Biochemist: The target is a DUF2267 domain-containing protein, or one domain of it, from unclassified Candidatus Margulisiibacteriota: MDEHGICANTIKTANEWLTFIMNELGWEDKRKSYMALYLVLQALRDQLNTDDAAEFGVQLPMLIRVLYYEGWNTNLKNRRPKRKDFFLSIKEQFKDSKEIKPETVASAVFKLLSNRVSVGEIKDIRKLLPYELRKLWPKEELARYQAA

The starting design is an 89-residue minibinder: PREFEELFEGLSKEDLREVVELFVEEARRRGYEVSPEKRRTLERYVDREQFDPDVFGAAAVVSLFGQVDFDEALEVLLRAVERVRRRKQ

Computed backbone of the complex, before any changes:
Amino acid sequence: MDEHGICANTIKTANEWLTFIMNELGWEDKRKSYMALYLVLQALRDQLNTDDAAEFGVQLPMLIRVLYYEGWNTNLKNRRPKRKDFFLSIKEQFKDSKEIKPETVASAVFKLLSNRVSVGEIKDIRKLLPYELRKLWPKEELARYQAA
Amino acid sequence: PREFEELFEGLSKEDLREVVELFVEEARRRGYEVSPEKRRTLERYVDREQFDPDVFGAAAVVSLFGQVDFDEALEVLLRAVERVRRRKQ
């Protein structure tokens, strides 16, 4: 019964994503990294129209995809949040840690995405974002090395 | 990738509703809580016309994250499925 069994790859991948964020932000708390990933992914989803958001979601590993789609109400797409609303949940989550900047949290998750999602998909999603969010992603030069 | 398909293979919707019940029970036995909203989400996934085992399985695992890591959350789900399968034998 010590088979590393059903869904081992799915669990490993999700943990690797959390560890990446922990290392990038210098955090030792996996729960903080989970919340960072969750909130940034949902804010990103809500910046996109329904079709683009759905298309990006299928690029994500299974457990991460569930987080991305959780609670998504596509009937409200025409009430899309403003760019400033992108950071509101992140600010609230980390309000007690004055040293944590929401832009830094978003950049860490965007770096993770650029590392783990294909270059073409990252280019496509960046084109859909306002400049203030696009600039938080790694430069295209760095994205070309993620395939190694 | 269809990673949860084997786990739920051959289970009816009634069996899957019992999996939800036993998942919540097993989580509580271990000192964890599946919120009422998360439980309703799992029940909705069971009741869909086309059951998606990957969505359901991942949602169950995610429902406990923050209280346990993903490995233990998966173990809770596996235990619930095992209990349903034993009752059918």
């Amino acid at each position: 019964m010590d088979e590393h069994g059903i869904c081992a790859n799915t669990i490993k991948t999700a943990n690797e994503w959390l560890t990446f964020i922990m290392n990038e932000l210098g955090w030792e708390d996996k729960r903080k990294s989970y919340m960072a990933l969750y909130l940034v992914l949902q804010a990103l989803r809500d910046q996109l129209n329904t079709d683009d958001a759905a298309e990006f979601g299928v690029q994500l590993p299974m457990l991460i995809r569930v987080l991305y789609y959780e609670g998504w109400n596509t009937n409200l797409k025409n009430r899309r949040p403003k760019r400033k609303d992108f950071f509101l949940s992140i600010k609230e989550q980390f309000k007690d840690s004055k040293e944590i900047k929401p832009e830094t949290v978003a950049s860490a998750v965007f770096k993770l995405l650029s590392n783990r999602v294909s270059v073409g998909e990252i280019k496509d999603i960046r084109k859909l974002l306002p400049y203030e969010l696009r600039k938080l992603w790694p430069k295209e030069e760095l994205a070309r090395y993620q395939a190694a | 990738p269809r990673e949860f398909e084997e786990l739920f293979e051959g289970l009816s919707k009634e069996d899957l509703r019992e999996v939800v019940e036993l998942f919540v029970e097993e989580a509580r036995r271990r000192g964890y809580e599946v919120s009422p909203e998360k439980r309703r989400t799992l029940e909705r996934y069971v009741d869909r016309e086309q059951f998606d085992p990957d969505v359901f399985g991942a949602a169950a695992v995610v429902s406990l994250f923050g209280q346990v890591d993903f490995d233990e959350a998966l173990e809770v789900l596996l235990r619930a499925v095992e209990r349903v399968r034993r009752r059918k034998q």

Where does it sit?

Structural biologist: On a mostly helical, hydrophobic patch including target I11, L18, Y34, M62, L63 and V66, with R31 and E70 supplying charges. All structures and binding outcomes here are computed predictions, not measurements.

Biochemist: The first binder mutant is L7->G + K38->E + D69->R. L7 has no steady target contact, K38 forms a salt bridge with target E70, and D69 grazes target K30. Is it stronger or weaker?

Structural biologist: Far weaker by prediction, with no reliable bound arrangement, so the start remains the current lead. Glutamate may repel target E70 and glycine may loosen helix 1, but their effects can't be separated.

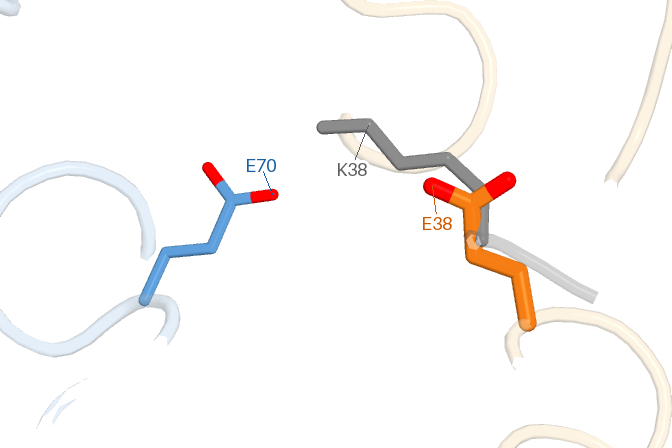
K38->E beside target E70, with the old side chain gray, the new one orange and target residues blue. In every panel, a dashed line is a polar contact in that particular model; the text follows the consensus of the predictions, so the two can differ.

Biochemist: A58, in helix 4, rests against target M62, L63 and V66. Does A58->S disrupt association?

Structural biologist: No, predicted association is about the same, and alanine stays. Serine keeps target M62 and L63, probably being small enough to fit.

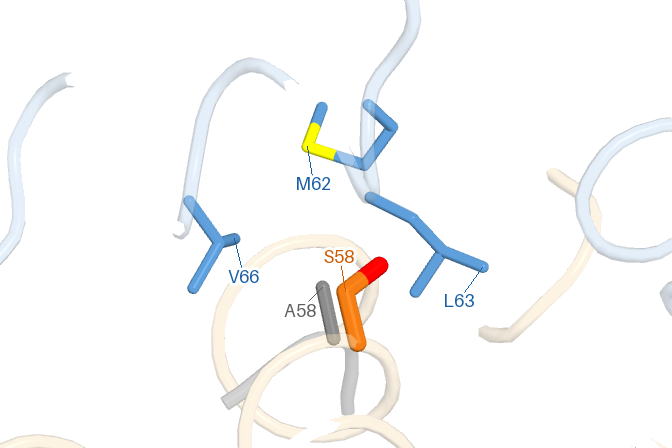
A58->S with target M62, L63 and V66.

Biochemist: Loop residue F65 lies against target L18 and Y34. What does F65->G do to affinity?

Structural biologist: Predicted affinity increases, making this the current lead. Glycine only brushes target Y34, and binder A58 loses target L63, but binder D71 gains a hydrogen bond to target N15 and binder L74 reaches target I11. Removing the ring may let helix 5 settle closer.

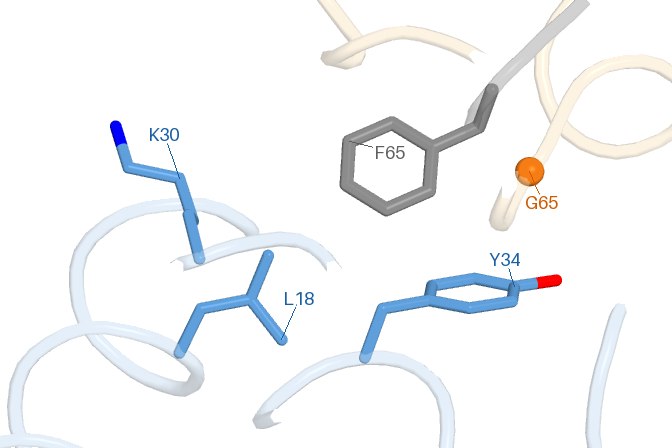
F65->G with target L18, K30 and Y34.

Biochemist: E75, in helix 5, has no lasting target contact. Is E75->D stronger or weaker?

Structural biologist: Neither, as modelled, so it isn't kept. Aspartate preserves the charge and likewise finds no partner.

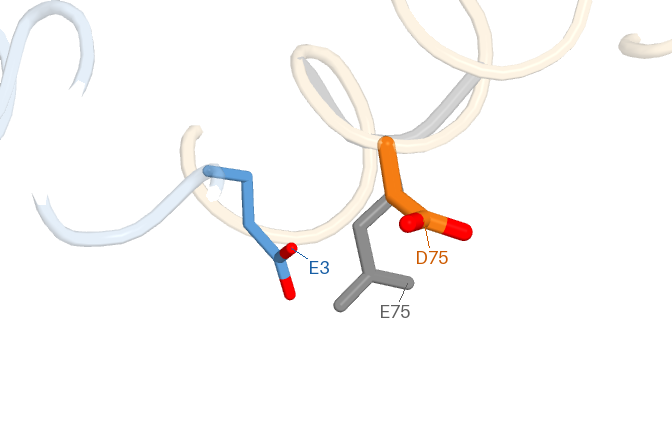
E75->D with target E3.

Biochemist: Does P1->A + R2->G, at two terminal residues without steady target contacts, disrupt association?

Structural biologist: No, computed association is essentially unaffected, and the current lead stands. The tip still lies outside the interface.

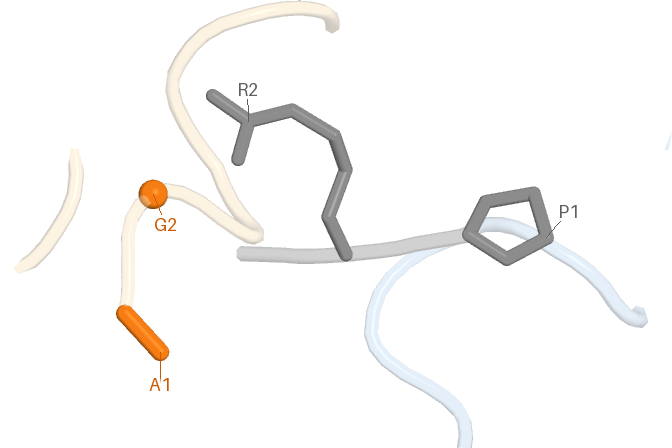
P1->A + R2->G, with no target residue close enough to draw.

Biochemist: A58 now leans on target V66, while loop residue G66 skims target R31, Y34 and M35. How does A58->T + G66->L affect affinity?

Structural biologist: Predicted affinity decreases, so both are dropped. Threonine adds target M62 and L63, while leucine meets target Y34 and makes a backbone hydrogen bond to target R31. Binder V61 shifts from target L63 to I11, suggesting that the added bulk displaces helix 4.

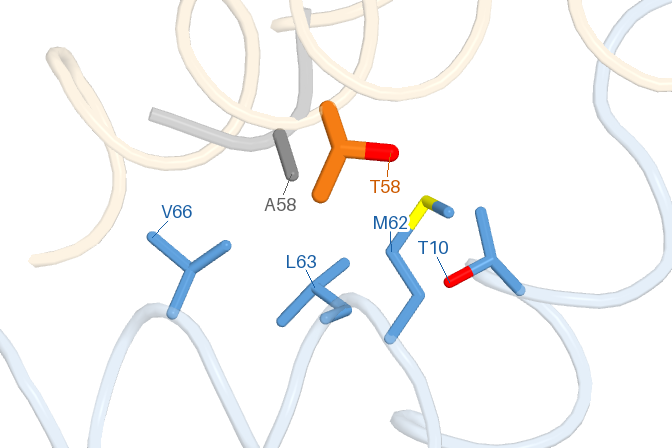
A58->T with target T10, M62, L63 and V66.

Biochemist: P1->A + K38->Y changes the free tip and helix 3's salt bridge to target E70. Stronger or weaker?

Structural biologist: Weaker in the prediction, and not kept. Alanine stays free, and tyrosine lies against target E70 without pairing charges. Since P1->A was tolerated earlier, the lysine swap is the likelier cause.

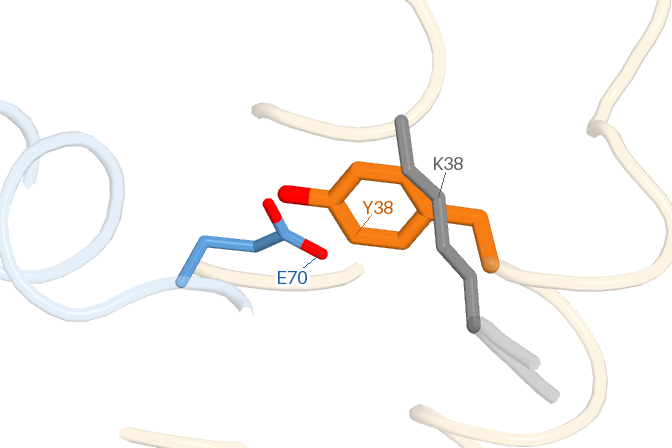
K38->Y with target E70.

Biochemist: In helix 5, F70 nestles among target I11, A14, L18, Y34 and L63, while E75 has no partner. Does F70->K + E75->R disrupt association?

Structural biologist: Yes, predicted association is severely disrupted, leaving no dependable placement, and the current lead stays. Burying lysine's charge in a hydrophobic patch is probably costly, though arginine may contribute.

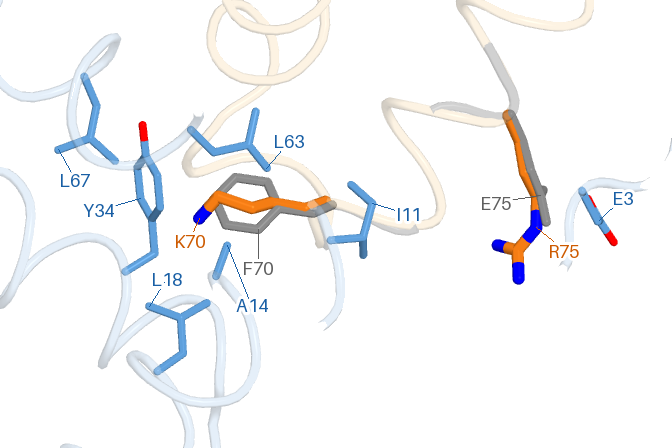
F70->K + E75->R with target E3, I11, A14, L18, Y34, L63 and L67.

Biochemist: G65 just brushes target Y34. What is the effect of G65->M on affinity?

Structural biologist: Computed affinity falls, so glycine stays. Methionine presses against target Y34, and binder Q67 gains a backbone hydrogen bond to target R31. Yet both methionine and phenylalanine trail glycine, so this loop may need its small size or backbone freedom.

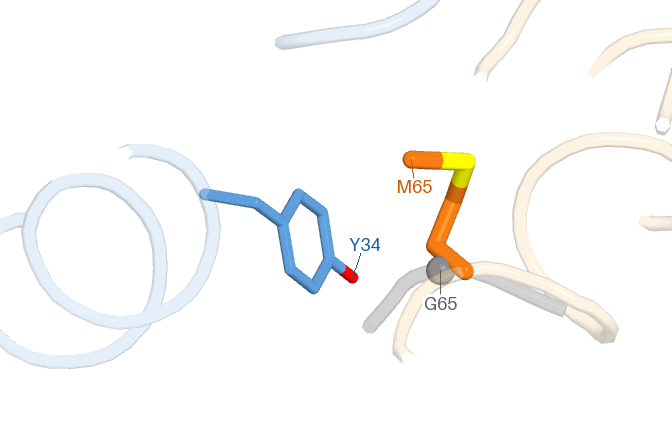
G65->M with target Y34.

Biochemist: P1->M + F70->L alters the free tip and the ring in that hydrophobic patch. Stronger or weaker?

Structural biologist: Stronger by prediction, and it becomes the current lead. Leucine keeps target I11, L18 and Y34, while methionine grazes target M62. Binder V62 gains a backbone hydrogen bond to target Y34, although binder K38 loses its salt bridge. A smaller hydrophobic residue may seat better, but neither swap is tested alone.

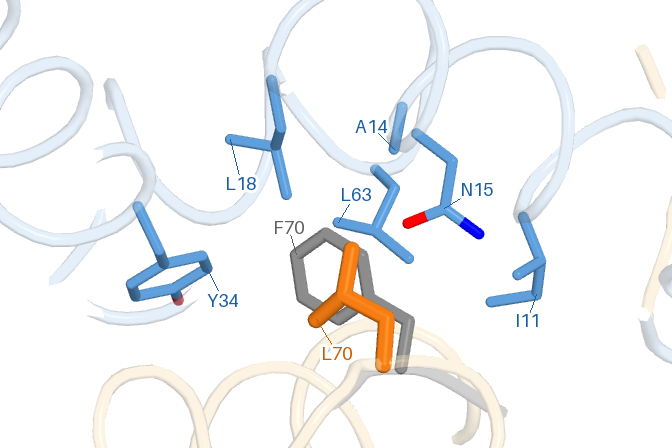
F70->L with target I11, A14, N15, L18, Y34 and L63.

Biochemist: Besides making that hydrogen bond, V62 in helix 4 contacts target L63 and L67. Does V62->Q disrupt association?

Structural biologist: Yes, modelled association suffers, so valine stays. Glutamine adds another hydrogen bond to target Y34, and binder K38's bridge returns, but the contact with target L63 goes. Nonpolar packing seems to matter more here.

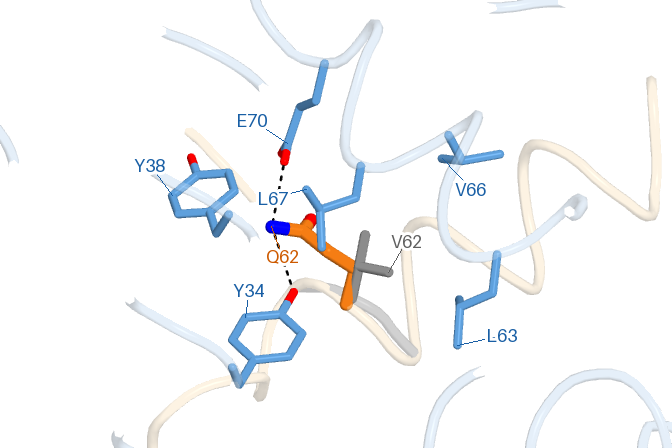
V62->Q with target Y34, Y38, L63, V66, L67 and E70.

Biochemist: A59, also in helix 4, scarcely reaches target V66. How does A59->S affect affinity?

Structural biologist: There is no discernible predicted effect, and it isn't adopted. Serine makes the same glancing contact, so its hydroxyl probably costs little.

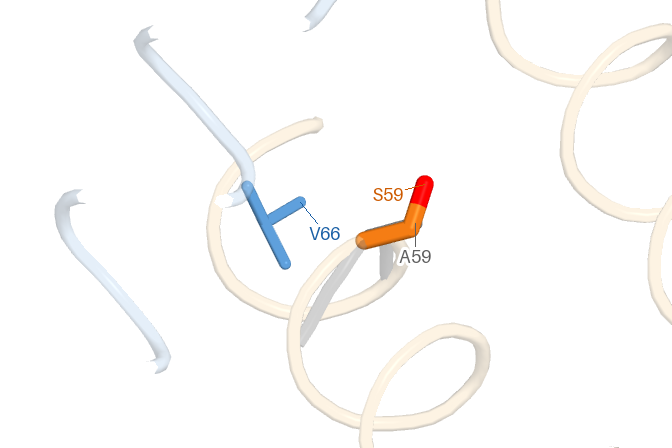
A59->S with target V66.

Biochemist: L78, in helix 5, has no steady target partner. Is L78->N stronger or weaker?

Structural biologist: Neither; it is predicted to bind equivalently, and leucine stays. Asparagine remains off the interface, and binder K38's bridge reappears without evident benefit.

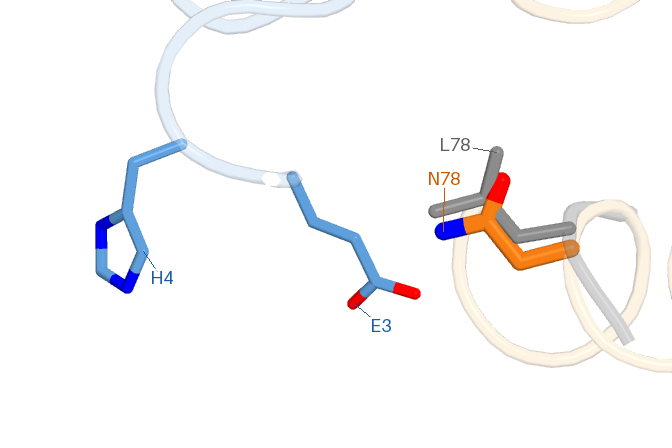
L78->N with target E3 and H4.

Biochemist: Binder E3, in the opening loop, touches target T10 and M62, and D54 in helix 4 touches target M62. Does E3->K + D54->N disrupt association?

Structural biologist: No, expected association hardly changes, and neither is kept. Lysine skims target I6 and C7, and asparagine grazes target M62. Binder F4 loses target M62 and binder L70 loses target I11, so the contacts don't explain the tolerance.

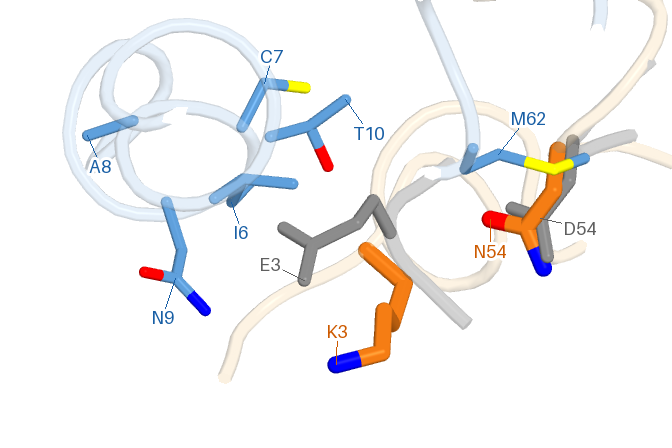
E3->K + D54->N with target I6, C7, A8, N9, T10 and M62.

Biochemist: Binder M1 grazes target M62, F4 in helix 1 contacts target C7 and M62, and D54 also meets target M62. What does M1->Y + F4->I + D54->W do to affinity?

Structural biologist: Predicted affinity decreases, so the current lead holds. Tyrosine and isoleucine only brush target G5 and C7, respectively, while tryptophan covers target T10 and M62. Binder V61 loses target L63, and binder L74 loses target I11. Tryptophan's bulk or the missing phenylalanine may unseat the binder.

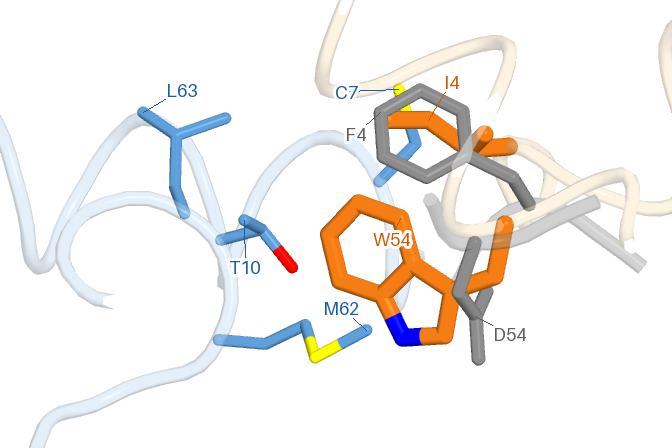
F4->I + D54->W with target C7, T10, M62 and L63.

Biochemist: Back at the unengaged L78, is L78->A stronger or weaker?

Structural biologist: Neither, by prediction, and it isn't carried forward. Alanine finds no partner either, though binder L74 loses target I11. Position 78 seems to contribute little.

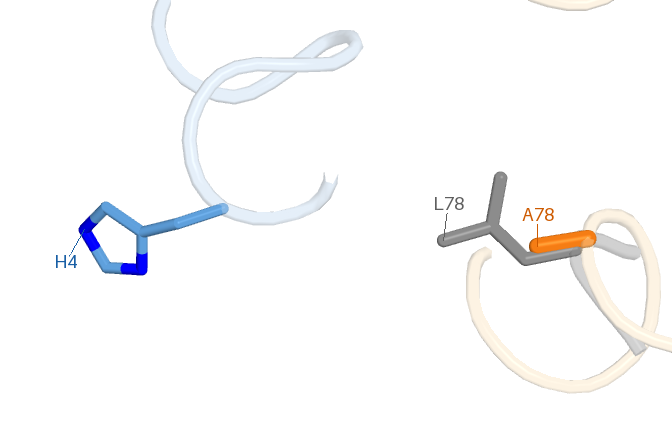
L78->A with target H4.

Biochemist: A58 touches target V66, V61 in helix 4 touches target L63, and D71 in helix 5 hydrogen-bonds to target N15. Does A58->S + V61->I + D71->E disrupt association?

Structural biologist: No, predicted association is promoted, and all three are kept. Serine contacts target L63 and V66, and isoleucine holds target L63. Glutamate retains the hydrogen bond while reaching target M1 and I11. Binder V55 gains target M62 and binder L70 gains target A14, while binder F4 loses target M62. A58->S alone was neutral earlier, so the two larger side chains may improve the fit, but neither is isolated.

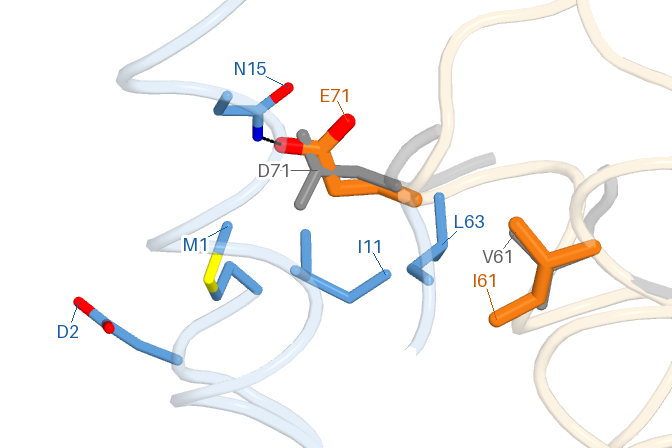
V61->I + D71->E with target M1, D2, I11, N15 and L63.

Biochemist: Which design is best overall?

Structural biologist: That mutant, carrying P1->M + A58->S + V61->I + F65->G + F70->L + D71->E. It has a confidently modelled interface and is predicted to bind far better than the start: MREFEELFEGLSKEDLREVVELFVEEARRRGYEVSPEKRRTLERYVDREQFDPDVFGSAAIVSLGGQVDLEEALEVLLRAVERVRRRKQ

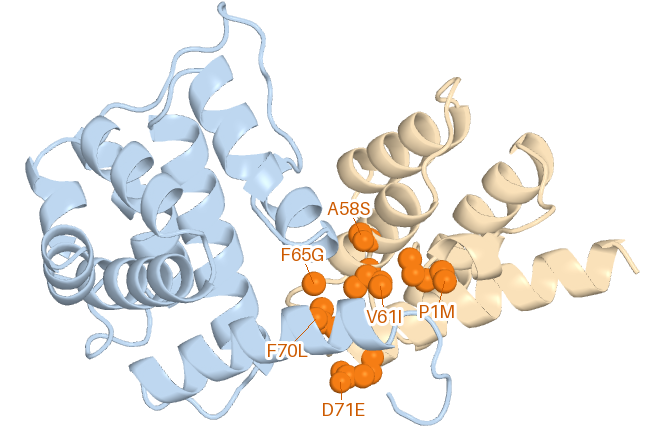
The final complex, with the target pale blue, the binder pale orange and side chains that differ from the start as orange spheres.

Biochemist: So what does this target want from a binder?

Structural biologist: The predictions favor medium-sized hydrophobic side chains at the center: binder I61 and V62 against target L63, and binder L70 against target I11, A14, L18 and Y34. Around these, they favor a small residue at binder position 58, glycine at 65, and a hydrogen-bonding side chain at 71 that reaches target N15. Binder E3 and F4 cover target C7 and T10, while binder positions 1, 2, 59, 75 and 78 tolerate some change.

They disfavor bulk at binder position 65 and glutamine at 62. Less certainly, because the swaps came in combinations, they disfavor charge at 70, replacing lysine at 38 or phenylalanine at 4, and large residues at 54 or 66. Added contacts tend not to help predicted binding when the central hydrophobic packing slips.